Mutants of a nanobody against a PadR family regulator

The target was a PadR family transcriptional regulator from Pseudomonadota.

Target sequence: MTSAEAHVKKFRKELHSGIAAMVLLALLERTGDEMYGYQIAKEIGAKAGGASFLKQGAIYPVLRSLHAAGLLSSRVEVSMSGPPRRYYAISTLGREALETWRVVWADLRGFVDALVEPGGSRG

Starting nanobody, numbered sequentially along the chain: EVQLVESGGGLVQPGRSLTLSCAASGSVDIDDWMGWYRQAPGKQRELVAAIDEITTVYADSVKGRFTISRDNAKNSIYLQMNSLRPEDTALYYCARFESTDPDKGYWGQGTQVTVSS

The predicted pose of the binder on its target:
């Protein structure tokens, strides 16, 4: 791995880590229903750029953190033929948090684009 | 891959207690479900108890009598079975299921529990 490749990989990881919680809440709000971890990973992977954004195993620490913070609710469904499944849904507090996070993100995006785009275009 | 070794089965009288152990070799993700399933002669295999990082679940027939626990340092799960009844007689399997591939499961060979006078 070249030094340049290492810096890109590190930058991408830090960027994805910083927005993962917002993306997961937004996905769960958009579907309007509960989803288990495999379904969540599959839905993110189906979106353009999503497969490289959040790998299957990487979503579980984020889901646990969101649940511990009260931004998700969960329930467990048992099955005779396979494993129990933990379903997540956005909570009332999660919807409130997402609403404010969207504002923070929009402001940050505007600031970042103004500084980093060549020539100052927003395209 | 993960290999599962059960121990602790045996013949016990009704009302007595027994502890099953299952040691996992290899890498086990804390997000995976591990659990105990049982199969009595002529019946389908059924969930007894399962545990992930956050939650334990139990079959209604064992709730209040059985307790599942996990020791992450030893990659092991345990099933404490109290107030055993003849209908608990079965072959008890340890199982582990990958959170990233729910169709992929690992099963032990089973340990027999027989509750009889």
């Amino acid at each position: 791995m070249t030094s340049a490749e290492a810096h890109v990989k590190k930058f991408r990881k830090e960027l994805h880590s910083g927005i993962a919680a917002m993306v997961l809440l937004a996905l769960l709000e958009r579907t309007g229903d509960e989803m288990y971890g495999y379904q969540i990973a599959k839905e993110i992977g189906a979106k353009a750029g999503g497969a490289s954004f959040l790998k299957q195993g990487a979503i579980y620490p984020v889901l646990r953190s969101l649940h511990a913070a009260g931004l998700l609710s969960s329930r467990v469904e048992v099955s005779m033929s396979g494993p129990p499944r933990r379903y997540y849904a956005i909570s009332t507090l999660g919807r409130e948090a997402l609403e404010t996070w969207r504002v923070v993100w929009a402001d940050l995006r505007g600031f970042v684009d103004a500084l980093v785009e060549p020539g100052g275009s927003r395209g | 891959e993960v290999q599962l070794v059960e121990s602790g089965g045996g013949l016990v009288q009704p009302g007595r207690s027994l502890t099953l152990s299952c040691a996992a070799s290899g890498s086990v993700d804390i997000d995976d479900w591990m659990g105990w399933y049982r199969q009595a002669p002529g019946k389908q295999r059924e969930l007894v108890a399962a545990i992930d990082e956050i939650t334990t679940v139990y079959a209604d027939s064992v709730k209040g009598r059985f307790t599942i626990s996990r020791d992450n340092a030893k990659n092991s799960i345990y099933l404490q079975m109290n107030s055993l009844r003849p209908e608990d007689t079965a072959l008890y399997y340890c199982a582990r299921f990958e959170s990233t591939d729910p169709d992929k499961g690992y099963w032990g060979q089973g340990t027999q529990v027989t509750v009889s006078s």

All structures and binding effects here were computed rather than measured, and may be mistaken.

1. I30V shortened a CDR1 residue that only grazed the target's R64. Predicted binding was essentially unchanged, and the starting nanobody remained the parent sequence. Valine made the same glancing contact, so the extra methyl group of isoleucine probably contributed little.

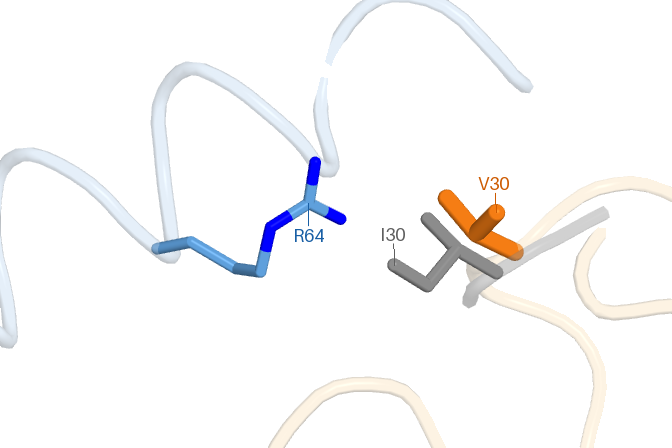
I30V beside the target's R64, with the old side chain gray, the new one orange and target residues blue. Each close-up shows one of several predicted models, with close polar atoms joined by dashes; a bond that most other predictions lack is treated as absent in the text.

2. W33T and T55D were made together. In CDR1, W33 had rested against the target's V76 and P84 and hydrogen-bonded to the P84 backbone; in CDR2, T55 had touched V76 and hydrogen-bonded to the target's R86. The modelled interface was neither better nor worse, and neither mutation was kept. The nanobody shifted, placing T33 against the target's P83 and D55 in a salt bridge with R86. Its D31, D52 and E53 lost their salt bridges, while framework residues Y37, Q44 and R45 picked up the target's M80, which may have compensated.

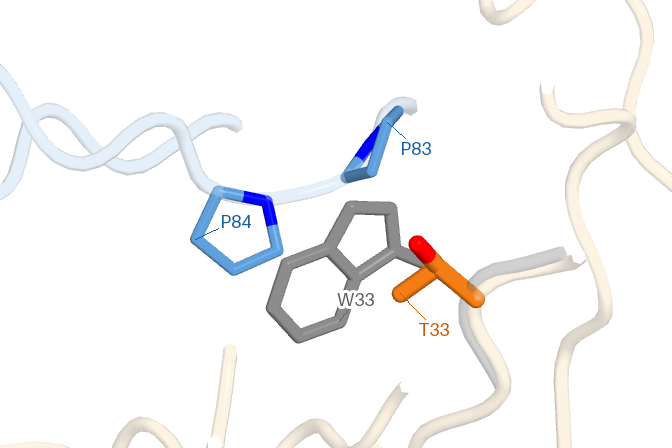
W33T near the target's P83 and P84, with the old nanobody laid onto the new pose.

3. I30V returned alongside E53A, which removed a CDR2 carboxylate that had formed a salt bridge with the target's R64. This mutant was predicted to bind more tightly and became the parent sequence. A53 packed against R64, V30 still only brushed it, and the nanobody's T55 lost its packing against the target's V76. Since I30V alone had been neutral, E53A was the likelier cause. An exposed salt bridge often barely repays the cost of shedding water, so a methyl group against the arginine may have served better.

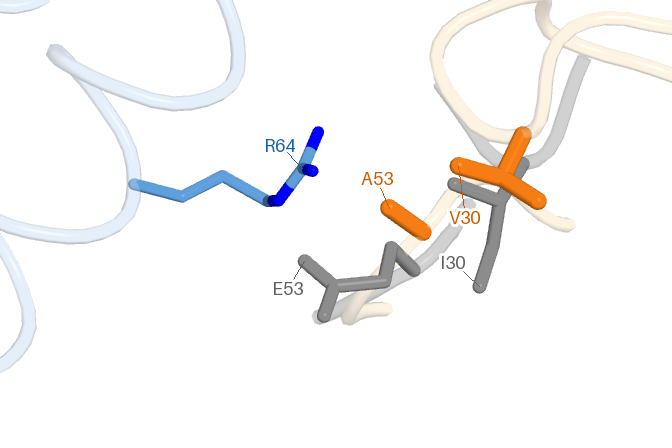
E53A and I30V shown with the target's R64.

4. I54Y put an aromatic ring at a CDR2 position where isoleucine had leaned on the target's R86. By the model, the mutant was about as likely to bind as before, and I54 stayed. Tyrosine reached across the target's R64, H67, R86 and Y88, hydrogen-bonding to Y88 and the R64 backbone. However, the nanobody's L47 lost its backbone hydrogen bond with the target's M80, and T55 its bond to R86, so gains and losses plausibly cancelled.

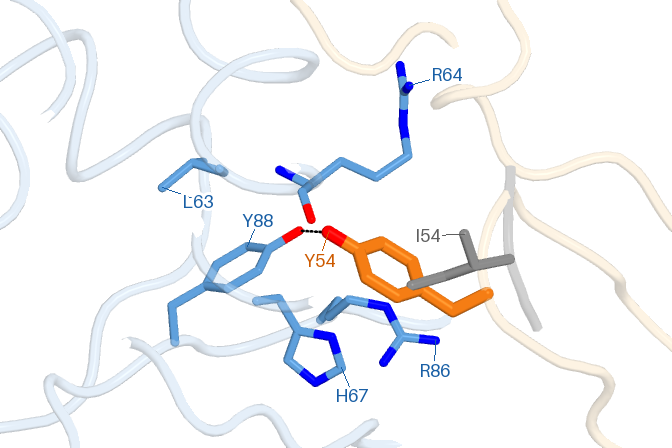
I54Y among the target's L63, R64, H67, R86 and Y88.

5. T56A trimmed a CDR2 residue that had no lasting contact with the target. The modelled interface improved, and the mutation was carried forward. Alanine made no steady contact either, but its neighbours changed: I54 gained packing against the target's R64, and T55 gave up its hydrogen bond to the target's R86. An indirect effect on the loop's shape is possible, although the contacts do not establish a cause.

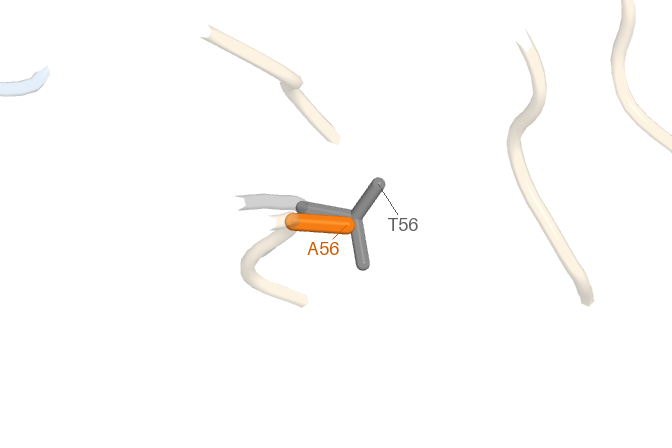
T56A, with no target residue near enough to be drawn.

6. T100S removed a methyl group from a CDR3 residue that had packed against the target's Q56 and bonded to it through the backbone. Predicted binding held about level, so the parent sequence kept threonine. Serine only skimmed the target's Y38 and Y60, suggesting that the Q56 contacts were not critical on their own.

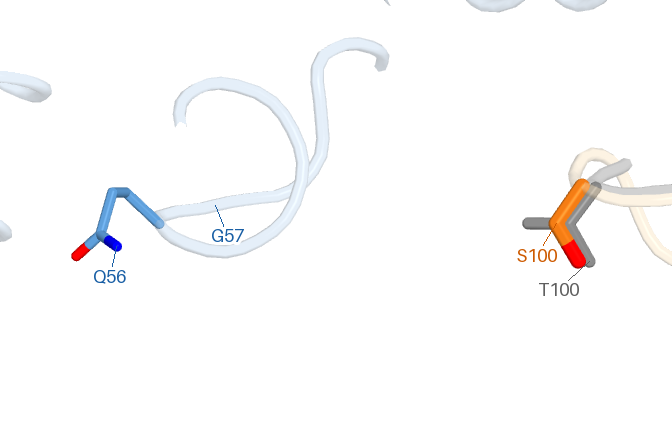
T100S beside the target's Q56 and G57.

7. D52E lengthened the CDR2 side chain that formed a salt bridge with the target's R86. The mutant was a poorer predicted binder and was set aside. Glutamate kept the bridge, and the nanobody's T55 regained its hydrogen bond to R86, but I54 came off the target's R64. This reversed the contact changes seen with T56A. With the charge conserved, the added methylene probably forced a less favourable arrangement of the loop.

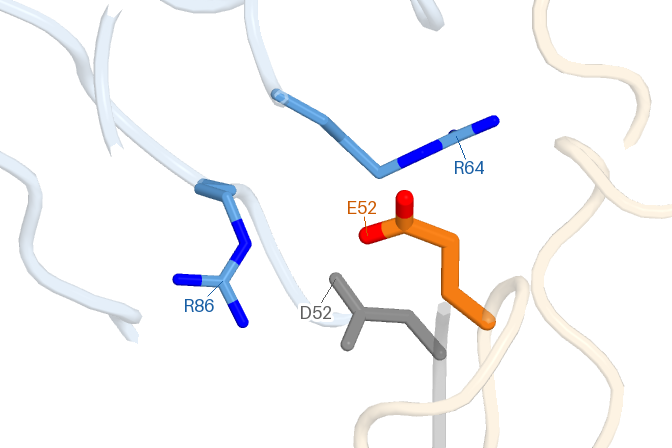
D52E with the target's R64 and R86.

8. V30T and W33P both altered CDR1, where V30 had barely reached the target's R64 and W33 had covered its V76 and P84, bonding to the P84 backbone. By the model, this mutant was far less likely to bind, and the parent sequence stood. No reliable pose emerged, so there were no contacts to interpret. Proline lacks the indole ring and constrains the backbone, which makes it the natural suspect, but the mutations were not tested separately.

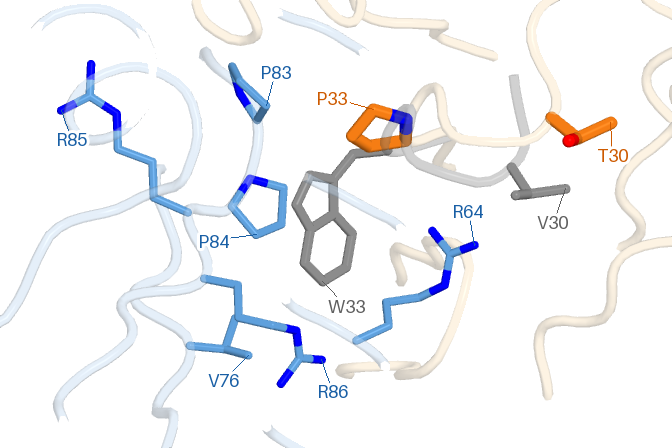
W33P and V30T laid onto the parent's pose, near the target's R64, V76 and P83 to R86.

9. F97R introduced a positive charge in CDR3, where the phenyl ring had lain against G82 and P83 in a target loop. The mutant was predicted to bind more weakly and was dropped. Arginine still touched P83 and hydrogen-bonded to the target backbone at P83 and P84, but it sat close to the target's R85. The nanobody also lost L47's packing on V78 and T100's backbone bond to Q56. Repulsion and the loss of the flat ring probably outweighed the new hydrogen bonds.

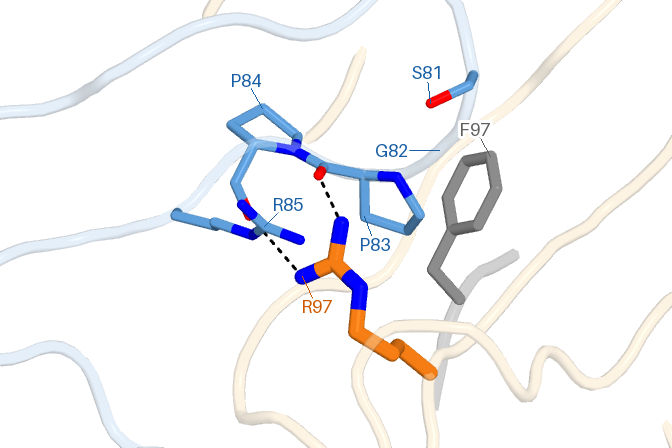
F97R against the target's S81 to R85.

10. D52N and S99N were combined. D52 had paired with the target's R86, while S99 in CDR3 had packed against the target's Y60 and made a backbone hydrogen bond to it. The modelled interface deteriorated sharply, and neither mutation was retained. N99 preserved the Y60 contacts, but N52 had no stable partner, and the nanobody's T100 let go of the target's Q56. Neutralising the charge opposite R86 is a plausible cause, though a disturbance of CDR3 could have contributed.

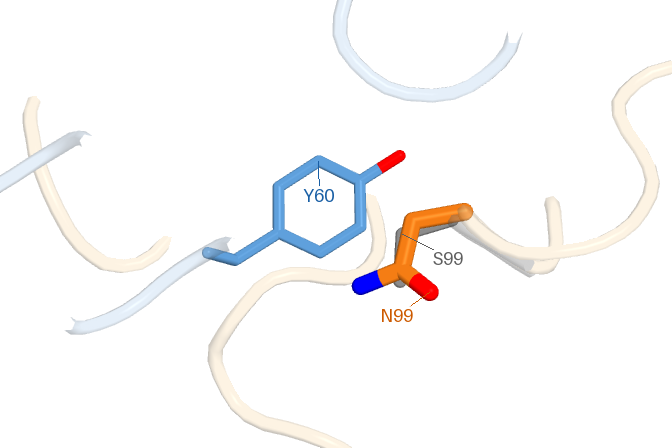
S99N beside the target's Y60.

11. W33L placed a smaller hydrophobic side chain where the indole had spanned the target's V76 and P84 and bonded to the P84 backbone. The result was a far poorer predicted binder, so W33 stayed. Leucine touched the target's P84 and R85, but missed V76 and could not supply the hydrogen bond. In CDR3, F97 traded the target's G82 for P84, P102 reached Y36, and D103 formed a salt bridge with R85. Tryptophan's breadth and ring NH seemed important in this pose; its replacement had been tolerated only in mutant 2, with T55D and a shifted pose.

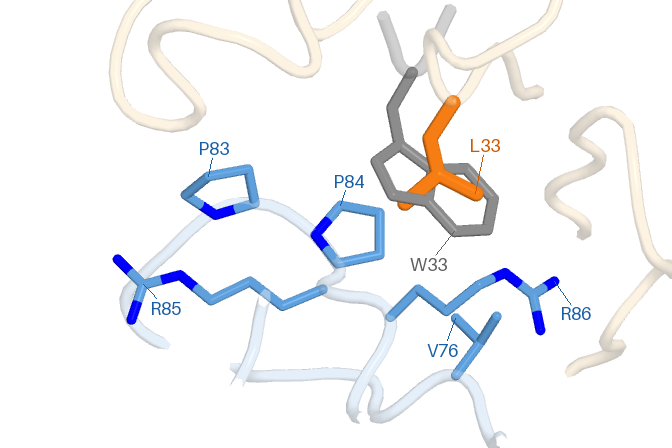
W33L with the target's V76 and P83 to R86.

12. F97V and P102N changed CDR3, where F97 had covered the target's G82 and P83, and P102 had rested on its Y38. Weaker binding was predicted, and the parent sequence was left alone. Valine reached only P83, asparagine lay against the target's Y36 and Y38, and the nanobody's T100 lost its hold on Q56. Either the smaller surface at position 97 or a looser loop without proline could have been responsible.

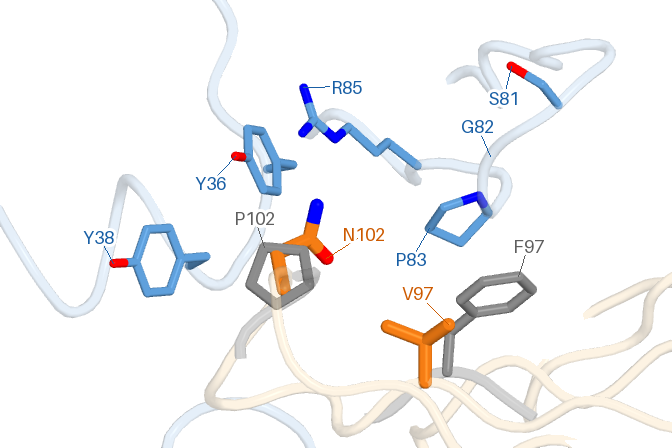
P102N and F97V near the target's Y36, Y38, S81 to P83 and R85.

13. F97K exchanged the ring lying over the target's G82 and P83 for a flexible, charged chain. The modelled interface deteriorated, and phenylalanine was retained. Lysine kept only the P83 packing and, like arginine, approached the target's positively charged R85. The salt bridge to the target's R64 passed from the nanobody's D31 to D32, V57 came away from the target's V76, and S99 lost its backbone bond to Y60. A cation again appeared ill suited to this site.

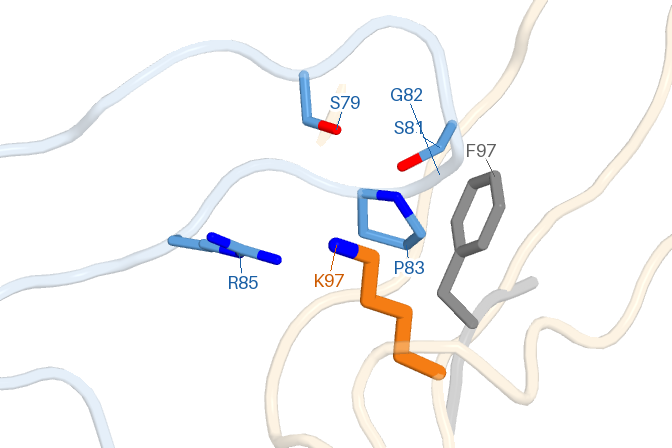
F97K beside the target's S79, S81 to P83 and R85.

14. K104N removed a positive charge from a CDR3 position with no persistent target contact. The mutant was predicted to bind about as well as the parent sequence and was not adopted. Asparagine also stayed clear of the target, consistent with a position that mattered little to the interface.

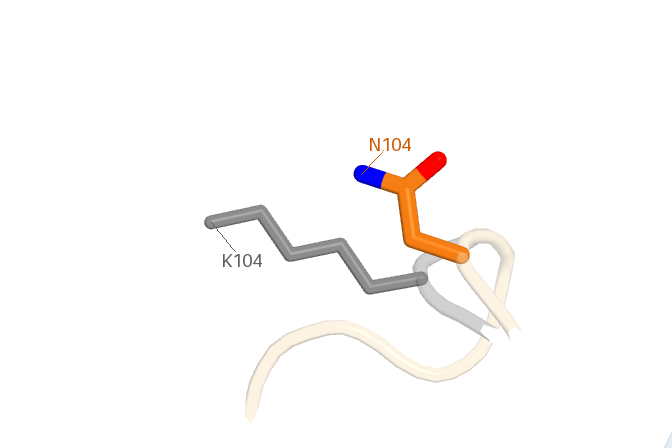
K104N, with no target residue close enough to show.

15. D31S was paired with F97Y. In CDR1, D31 had touched the target's Y60 and formed a salt bridge with its R64, while F97 had lain on the target's G82 and P83. The mutant was less likely to bind, by the model, and was discarded. Serine kept the Y60 packing but offered R64 only a hydrogen bond, and tyrosine packed as phenylalanine had. The cost could have come from the lost charge pairing or from accommodating the tyrosine hydroxyl; this mutant could not distinguish them.

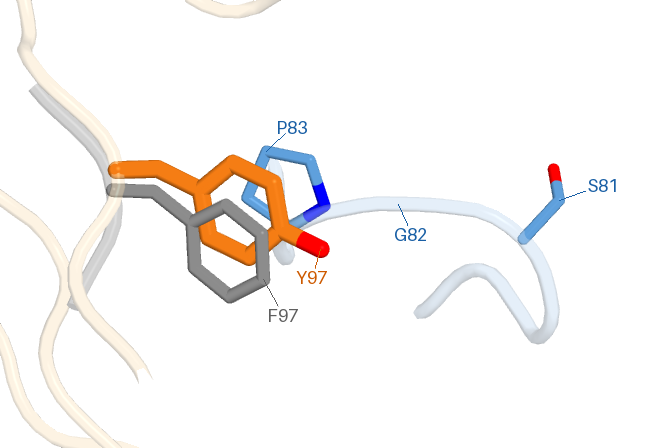
F97Y against the target's S81, G82 and P83.

16. S99V put a branched, nonpolar side chain where serine had packed against the target's Y60 and bonded to it through the backbone. Tighter binding was predicted, and the mutation joined the parent sequence. Valine preserved those interactions, and the nanobody's I54 gained contact with the target's H67. Because the hydrogen bond came from the main chain, the serine hydroxyl was probably dispensable, and valine may have offered the aromatic ring a better hydrophobic surface.

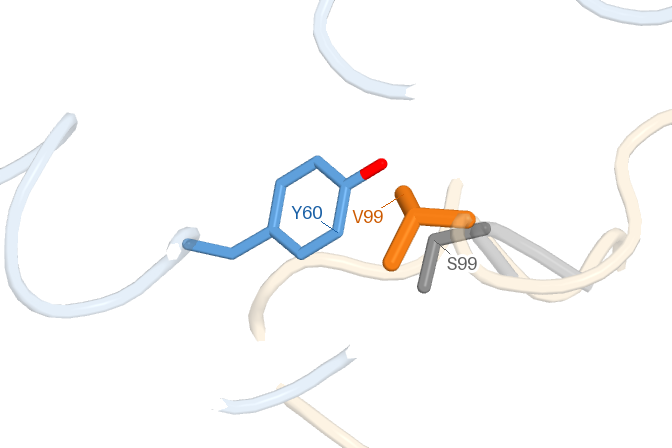
S99V beside the target's Y60.

The best design was mutant 16, carrying I30V, E53A, T56A and S99V. It was a far better predicted binder than the starting nanobody, although confidence in its modelled interface was only moderate.

Final sequence: EVQLVESGGGLVQPGRSLTLSCAASGSVDVDDWMGWYRQAPGKQRELVAAIDAITAVYADSVKGRFTISRDNAKNSIYLQMNSLRPEDTALYYCARFEVTDPDKGYWGQGTQVTVSS

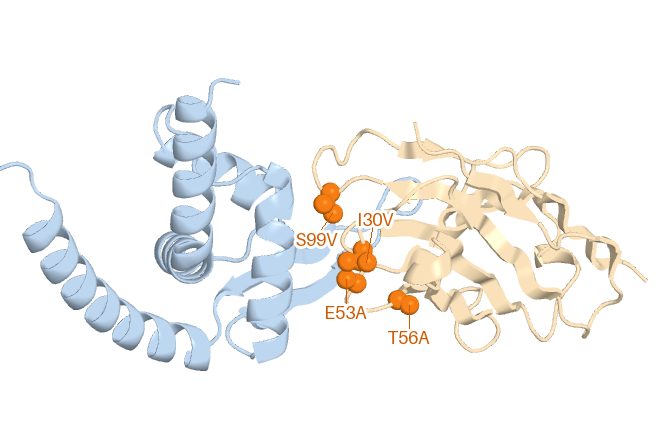
The whole final complex, with the target pale blue, the nanobody pale orange and side chains that differ from the start as orange spheres.

Taken together, the predictions favoured aromatic side chains against the target's V78 to P84 loop and the adjoining strand: tryptophan at nanobody position 33 over V76 and P84, and phenylalanine at 97 over G82 and P83. The nanobody's Y37, L47, A50 and V57 completed that surface but were never varied. Opposite the target's arginines, the preference was for a short aspartate at 52 facing R86 and a small alanine at 53 against R64, with D31 supplying a possibly useful salt bridge to R64. Valine at 99 suited the target's Y60, and alanine at 56 helped without steady contact. Positions 30, 54, 100 and 104 tolerated the single mutations tried.

The models argued against a positive charge at 97 near the target's R85, a longer acid at 52, and leucine at 33. Proline at 33 and a neutral residue at 52 were also suspect, though seen only in double mutants. Extra hydrogen bonds or salt bridges did not by themselves improve predicted binding when they came at the expense of existing contacts.